Editing a nanobody against a gammaproteobacterial winged helix-turn-helix protein

Target sequence: MSPRLTRLAAVLAAGPITREQADVIAPASNGPHYIGELRRKLGIELECDRVPFVTKDNTPSWYGRYTPTLKERAKLRAFVIEQGGSLDD

Starting nanobody sequence: EVQLQASGGGLVQPGGSLRLSCAASGISVRDYSMSWYRQAPGKQREVVATIFPIGITGYQDSVEGRFTISRDMAKNTVYLQMNSLKPEDTAVYFCNALRLEGGPESYWGQGTQVTVSS

Here is the predicted structure of the unmutated complex.
């Protein structure tokens, strides 16, 4: 199990993240690949929604956000612990 | 009022080092995902490094191994240690604080210029 997958799981267990944040954890801008792997391994959805915003030049836009449910966060926590990771400060 | 004060930029030779600082007030850096972004002339702003509230860090591929993001909770400050600087690292660097739970909160600091040139 890769350390990157464990790090992504740990961050998601703590709450929602953006697609951009997933990409910095997963090298080569490959956040979606690692999200997909977590979905398959843990049997979870990790819903991605579009969050609207207006750019500085008043153009409507959006960004992707992964929001785990409370049940999904529990599965992510268990996975991190199984891999020897830490969830606490 | 939330303020992020970025500093530490400058002119350095290739292979040199700089440390950027982002001093925060009005928020605790412990509670936010703290990031450094950069924007070179004519290019889109891009994320360089992030430190999450739980302490996990992430880096853009082009800087991994050369740059280190860190934070000092006592000083409420985030740092970017930039080693082995290359001309392609030339950009204005910005710090950002982001928290998504409880409704999205995003705060940006002023930019600090980094120039890598012989």

In the starting model, the nanobody's CDR2 lay against a largely nonpolar helical surface formed by target Ala10, Val11, Val24 and Ile25, with target Gln21 alongside. CDR3 reached the target's Pro16 to Thr18 loop and the strand residue Arg65, while the framework met target Glu20, Val24, Pro27 and Ala28. Numbering is sequential along each chain and follows no antibody scheme. All structures and binding effects here were computed, and none is an experimental finding.

Trial 1. Binder Phe52 to Ile and Tyr59 to Leu changed CDR2, where Phe52 packed against target Val11, Gln21 and Ile25, and Tyr59 made a backbone hydrogen bond with target Val24. The model suggested that the pair would make the binder far less potent than the current lead, still the starting design. No reliable binding arrangement emerged. Ile may have covered too little of the helical surface, though either edit could have been responsible.

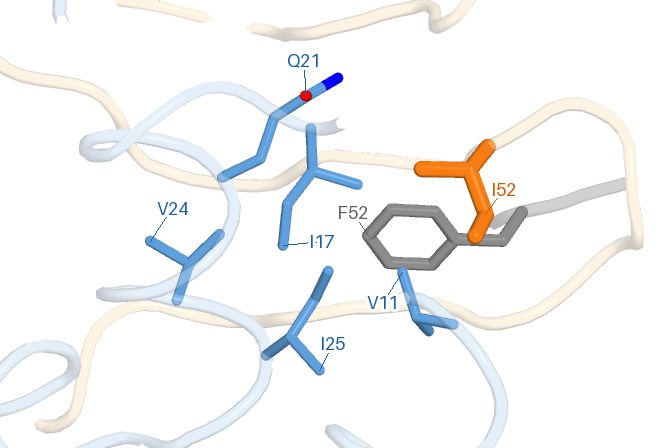
Phe52 to Ile, with the old side chain in gray, the new one in orange, and target residues including Val11, Gln21 and Ile25 in blue. The close-ups each come from a single predicted structure, whose polar contacts are dashed; the text goes by what most predictions agree on, which may be fewer bonds.

Trial 2. Binder Leu98 to Phe enlarged a CDR3 residue that only grazed target Thr18 and Gln21. The predicted effect on binding, judged against the current lead, was a reduction. The ring packed against both residues, and binder Ile54 and Glu64 gained contacts with target Ala14 and Arg4, but binder Glu101 lost its salt bridge to target Arg73. The added bulk may have nudged the binder into a poorer fit.

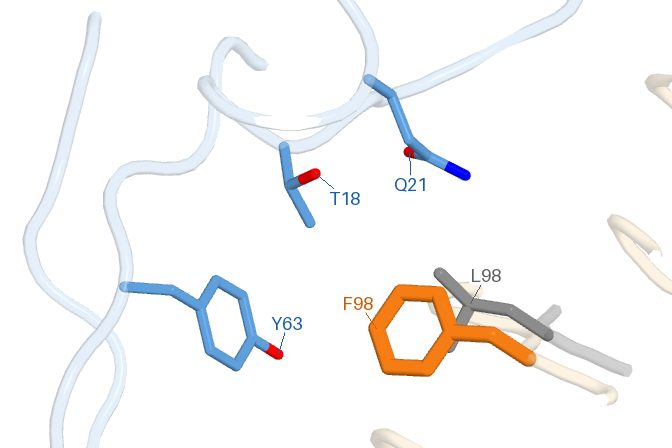
Leu98 to Phe, with target Thr18, Gln21 and Tyr63.

Trial 3. Binder Phe52 to Tyr added a hydroxyl to the ring on target Val11, Gln21 and Ile25, while Pro104 to Glu replaced a CDR3 residue that brushed target Tyr63. Predicted affinity came out far below the current lead's, and the binder could not be placed with confidence. Burying a hydroxyl may have been costly, but the new charge could also have mattered.

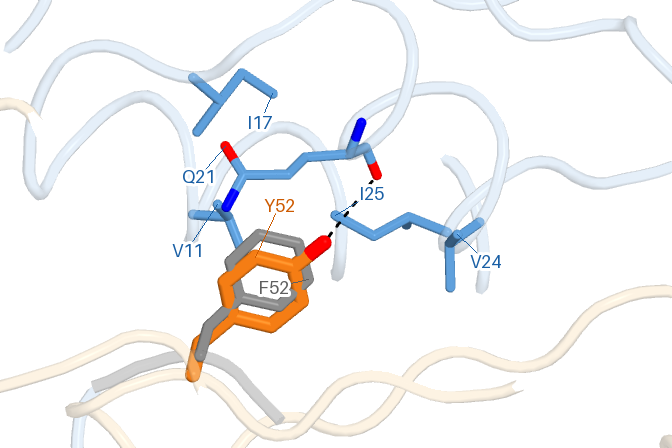
Phe52 to Tyr, with target Val11, Ile17, Gln21, Val24 and Ile25.

Trial 4. Binder Thr57 to Ser removed a methyl group from a CDR2 residue at the fringe of target Arg7. The edit was expected to leave the binder about as potent as the current lead, and was not kept. Ser made the same marginal contact, so the methyl probably contributed little.

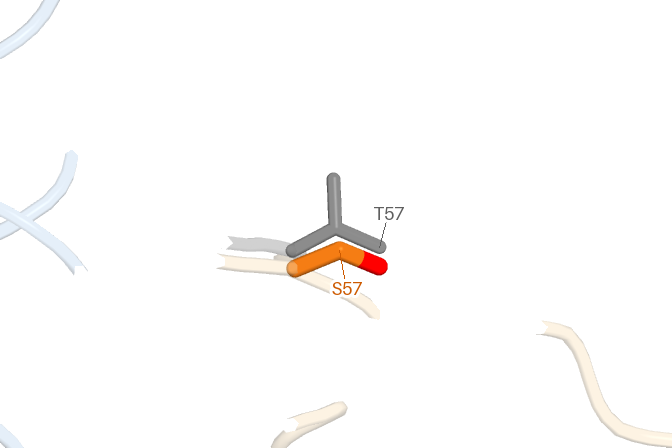
Thr57 to Ser, with no target residue close enough to be drawn.

Trial 5. Binder Phe52 to Asn was combined with Leu98 to His, replacing the ring on target Val11, Gln21 and Ile25 and the light contact with target Thr18 and Gln21. The computed effect was a large loss of binding relative to the current lead. The complex was too uncertain to interpret, although a small amide would be a poor substitute for a ring on nonpolar side chains.

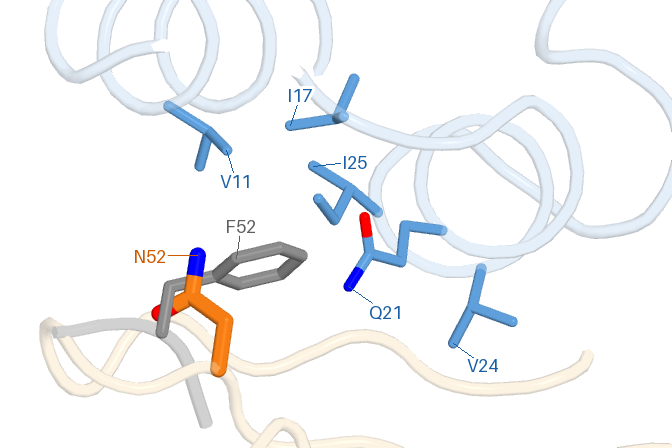
Phe52 to Asn, with target Val11, Ile17, Gln21, Val24 and Ile25.

Trial 6. Binder Gly58 to Ser added a side chain where CDR2 just skimmed target Val24. Predicted affinity fell below the current lead's, with no dependable model of the complex. The hydroxyl may have been poorly suited to the nonpolar surroundings of target Val24 and Ile25.

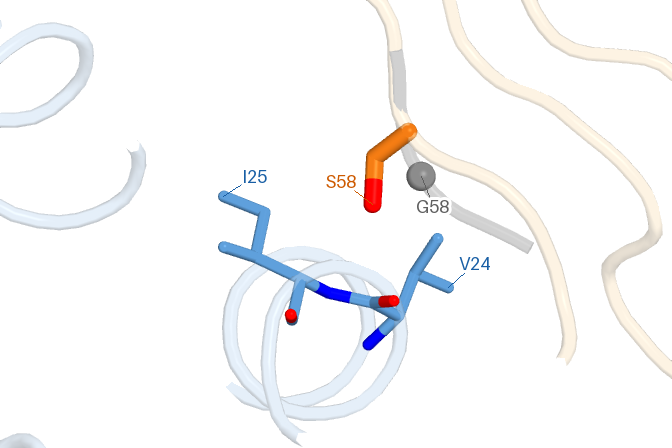
Gly58 to Ser, with target Val24 and Ile25.

Trial 7. Binder Leu100 to Ile and Glu101 to Thr altered CDR3. Leu100 packed against target Pro16, Ile17, Thr18 and Arg65, while Glu101 rested on Pro16 and formed a salt bridge with Arg73. The pair was predicted to leave potency near the current lead's, and was set aside. Ile traded target Thr18 for Tyr63, and Thr kept only the Pro16 contact. Similar overall packing probably explained the similar result.

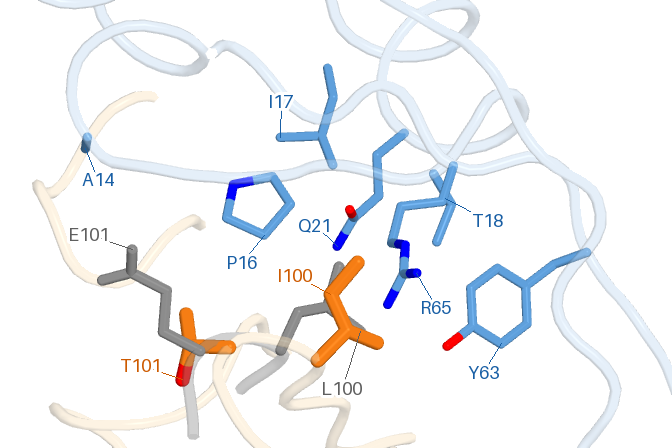
Leu100 to Ile and Glu101 to Thr, with target residues including Pro16, Ile17, Thr18, Tyr63 and Arg65.

Trial 8. Binder Glu101 to Thr alone replaced the residue touching target Pro16 and Arg73. Its modelled effect on binding was roughly neutral, so the current lead stood. Thr stayed on Pro16 without the salt bridge, binder Ile54 reached target Ala14, and binder Arg45 no longer sat near the like-charged target Lys56. The bridge appeared dispensable, although these shifts may have offset its loss.

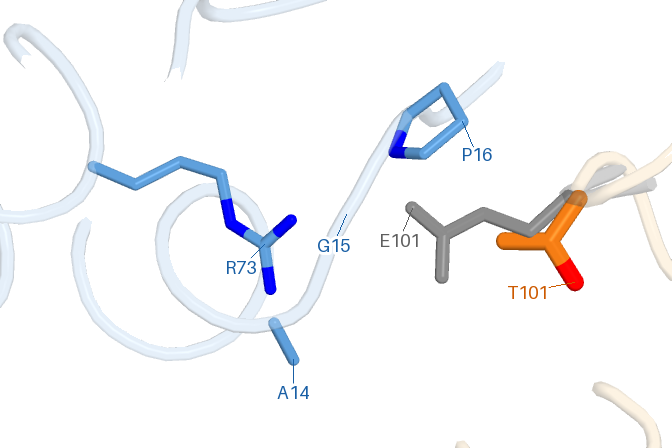
Glu101 to Thr, with target Ala14, Gly15, Pro16 and Arg73.

Trial 9. Binder Phe52 to Leu and Glu101 to Gly removed the ring on target Val11, Gln21 and Ile25 and the side chain on target Pro16 and Arg73. Computed affinity dropped far below the current lead's, and the binder's position was uncertain. Leu may have been unable to match the ring's broad face, though Gly could also have loosened CDR3.

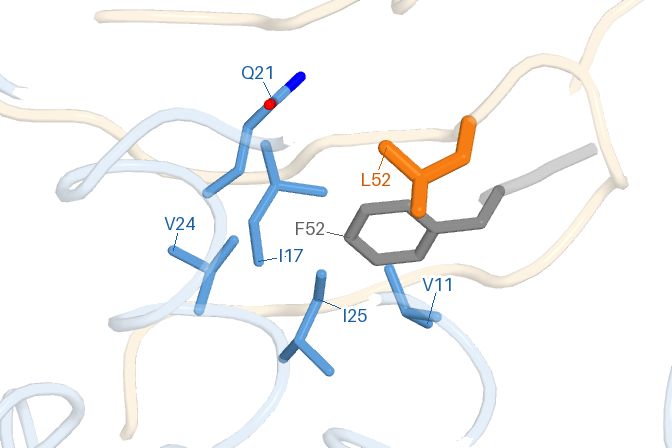
Phe52 to Leu, with target Val11, Ile17, Gln21, Val24 and Ile25.

Trial 10. Binder Phe52 to Leu was paired with Leu100 to Ile, changing the contacts with both the target's helices and its Pro16 to Thr18 loop. The pair was expected to make the binder far less potent than the current lead, and gave no trustworthy complex. Because Ile100 had been tolerated in trial 7, the loss of Phe52 was the likelier cause.

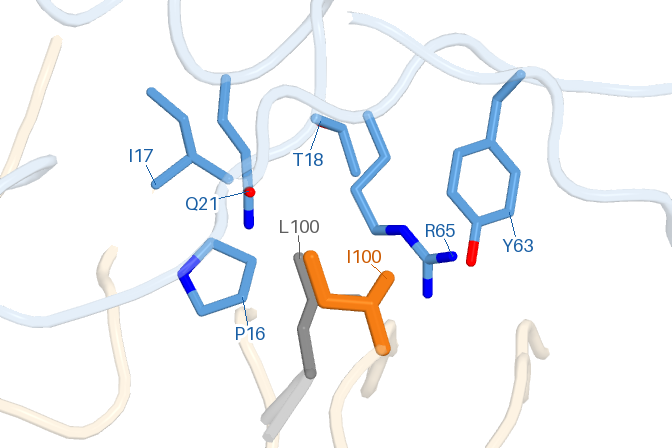
Leu100 to Ile, with target residues including Pro16, Ile17, Thr18 and Arg65.

Trial 11. Binder Ser33 to Leu, in CDR1, accompanied Leu98 to Phe. Ser33 was hydrogen-bonded to target Gln21, and Leu98 grazed Gln21 and Thr18. The predicted effect was a large reduction in binding against the current lead, with no well-defined placement. The drop exceeded that for Phe98 alone, suggesting a further cost from losing the hydrogen bond or crowding Gln21 with two larger residues.

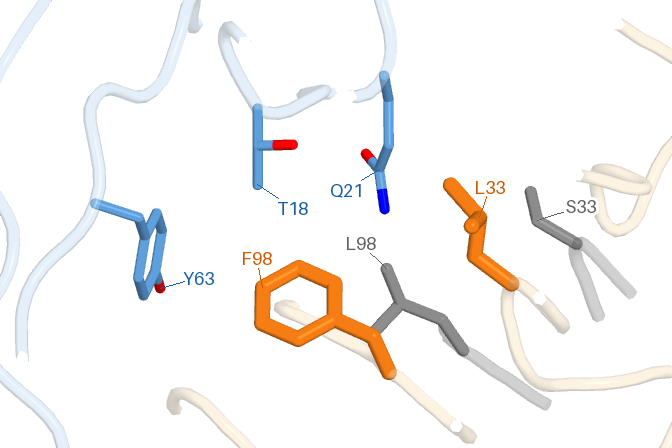
Leu98 to Phe and Ser33 to Leu, with target Thr18, Gln21 and Tyr63.

Trial 12. Binder Gly58 to Ala put a methyl group where CDR2 skimmed target Val24. Predicted affinity rose, and this design became the current lead. Ala packed against target Val24 and Ile25, and binder Glu64 gained a salt bridge to target Arg4, although the Tyr59 backbone bond to target Val24 was lost. The methyl probably filled a small nonpolar gap without the cost of burying Ser's hydroxyl.

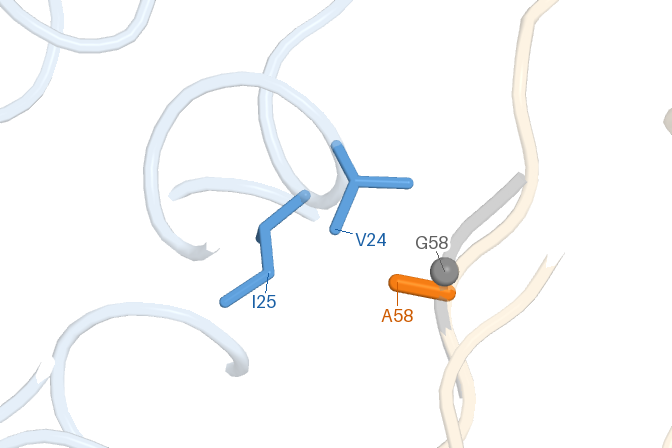
Gly58 to Ala, with target Val24 and Ile25.

Trial 13. Binder Thr50 to Ser and Phe52 to Ser shrank two CDR2 residues, one brushing target Val24 and the other covering target Val11, Gln21 and Ile25. The model suggested a far less potent binder than the current lead, and could not settle on a complex. Two serines probably left much of the helical patch uncovered.

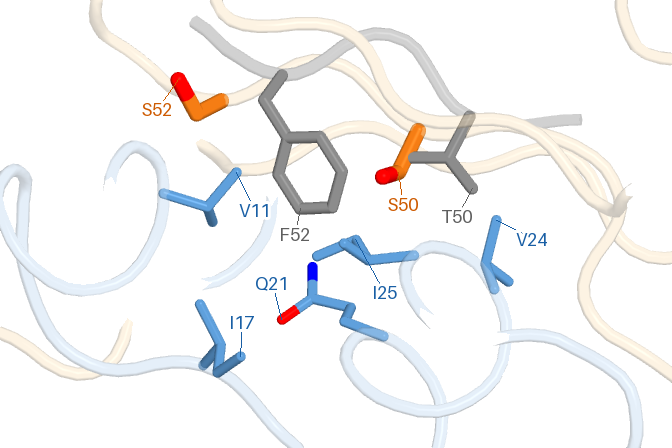
Phe52 to Ser and Thr50 to Ser, with target Val11, Ile17, Gln21, Val24 and Ile25.

Trial 14. Binder Tyr59 to Phe removed the hydroxyl from a residue now in only slight contact with target Val24. The computed effect on binding was about neutral, and the current lead was retained. Phe made the same slight contact, so the hydroxyl seemed unimportant.

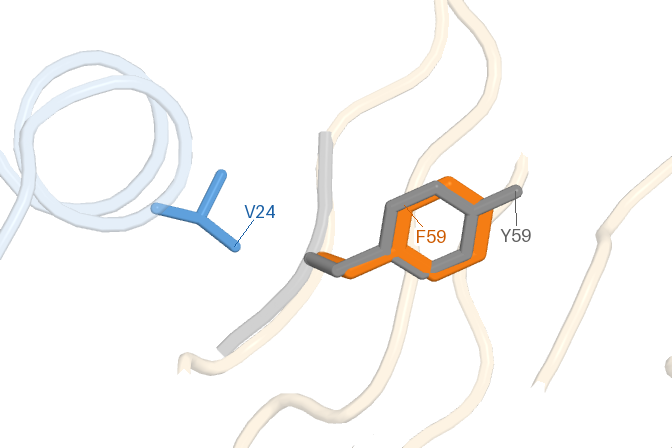
Tyr59 to Phe, with target Val24.

Trial 15. Binder Leu100 to Val and Gly103 to Val changed CDR3. In the current lead, Leu100 packed against target Pro16, Ile17, Thr18, Tyr63 and Arg65, while Gly103 had no persistent target contact. Predicted affinity went up, and both edits were carried forward. Val100 kept all those contacts and added a backbone hydrogen bond to target Arg65, perhaps because the shorter side chain let the loop approach. Val103 made no lasting contact but may have stiffened the loop, so the credit could not be divided.

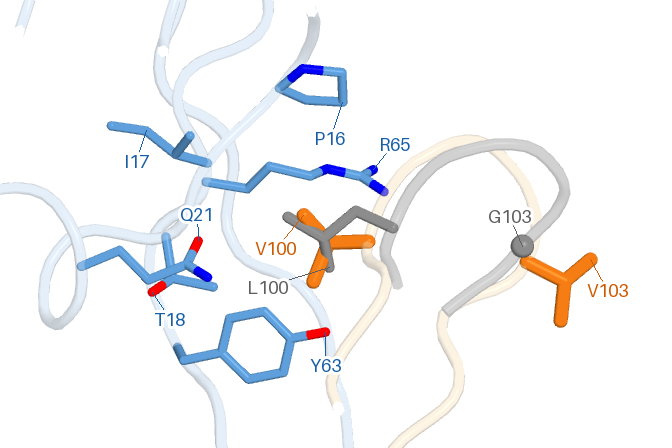
Leu100 to Val and Gly103 to Val, with target residues including Pro16, Ile17, Thr18, Tyr63 and Arg65.

Trial 16. Binder Ile54 to Ser replaced a CDR2 residue on target Ala10, Val11 and Ala14, and Pro104 to Arg replaced one now resting on target Val51. The pair was predicted to make the binder more potent, and this design became the current lead. Ser54 lay against target Asp88 and formed a backbone-to-backbone hydrogen bond with Asp89. Arg104 packed on target Phe53 and Tyr63, while binder Val100 lost contact with target Ile17. A small polar residue plausibly suited the acidic tail, and Arg can lie favorably along aromatic rings, but neither edit was tested alone.

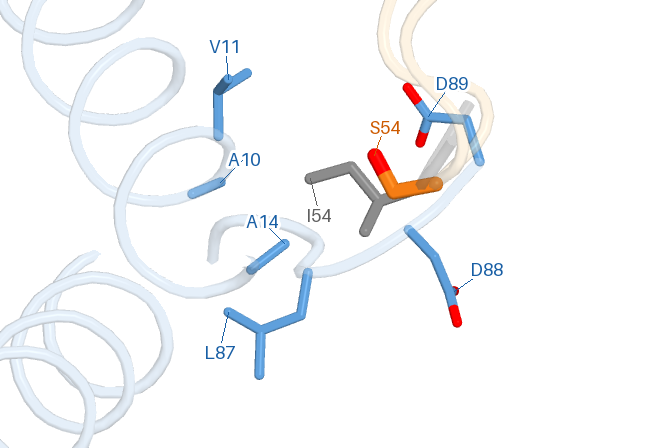
Ile54 to Ser, with target Ala10, Val11, Ala14, Leu87, Asp88 and Asp89.

Trial 17. Binder Gly102 to Ser changed a CDR3 residue that lightly touched target Arg65. The modelled effect on binding, judged against the current lead, was a reduction. Ser gained a backbone hydrogen bond to Arg65, so the contacts did not explain the loss. The loop may have needed glycine's conformational freedom.

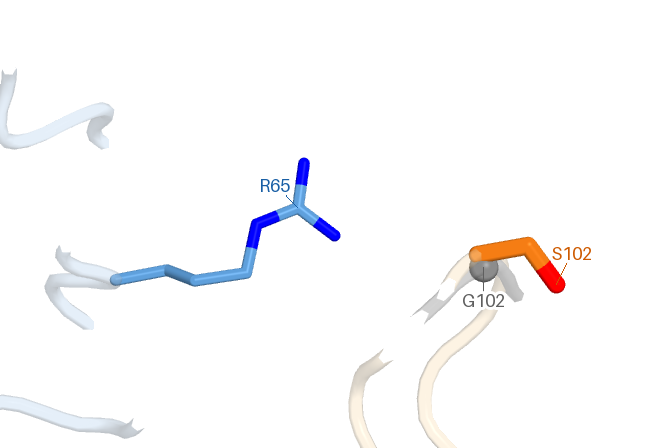
Gly102 to Ser, with target Arg65.

Trial 18. Binder Arg104 to Tyr replaced the side chain packed on target Phe53 and Tyr63. Predicted affinity was lower than the current lead's. Tyr kept Tyr63 but lost Phe53, although binder Val100 regained target Ile17. The long, flexible, positively charged Arg was probably better able to engage both rings.

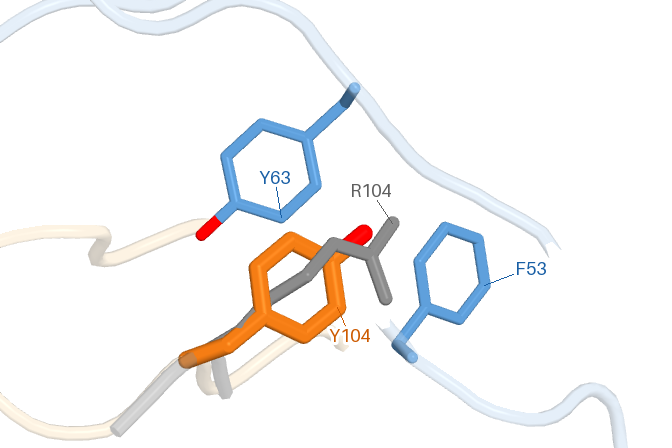
Arg104 to Tyr, with target Phe53 and Tyr63.

The best design overall came from trial 16 and carried Ile54 to Ser, Gly58 to Ala, Leu100 to Val, Gly103 to Val and Pro104 to Arg. It was predicted to bind far better than the starting nanobody, with a confidently modelled interface.

Final sequence: EVQLQASGGGLVQPGGSLRLSCAASGISVRDYSMSWYRQAPGKQREVVATIFPSGITAYQDSVEGRFTISRDMAKNTVYLQMNSLKPEDTAVYFCNALRVEGVRESYWGQGTQVTVSS

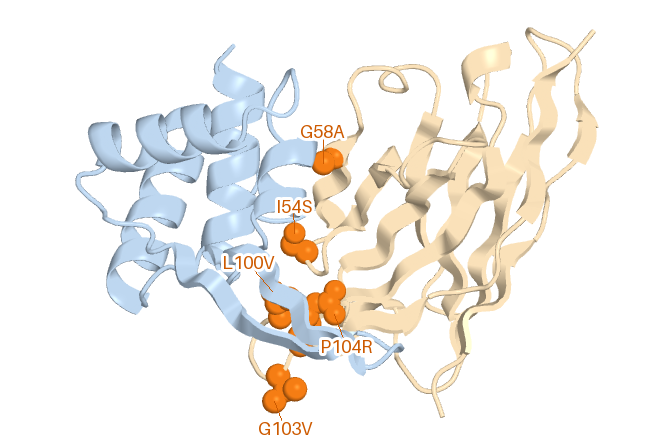
The whole final complex, with the target in pale blue, the binder in pale orange and the side chains that differ from the start as orange spheres.

On the target's helices, the predictions favored binder Phe52 over target Val11, Gln21 and Ile25. Every design that replaced it fared far worse, although each also carried a second edit. Around it they favored a small nonpolar Ala58 on target Val24 and Ile25, and retaining Ser33 as a hydrogen-bond partner for target Gln21. Binder Val47 and Ile56 added packing, and Asp61 and Glu64 formed salt bridges with target Arg4, but these positions were never varied.

Toward the target's loops and strands, the predictions favored a compact Val100 on target Pro16, Thr18, Tyr63 and Arg65, introduced with Val103, and a long cationic Arg104 across target Phe53 and Tyr63, introduced with a small polar Ser54 beside target Asp88 and Asp89. Binder positions 57, 59 and 101 tolerated modest changes. The models argued against losing Phe52, a hydroxyl at 58, extra bulk around target Gln21, Ser in place of Gly102, and Tyr in place of Arg104.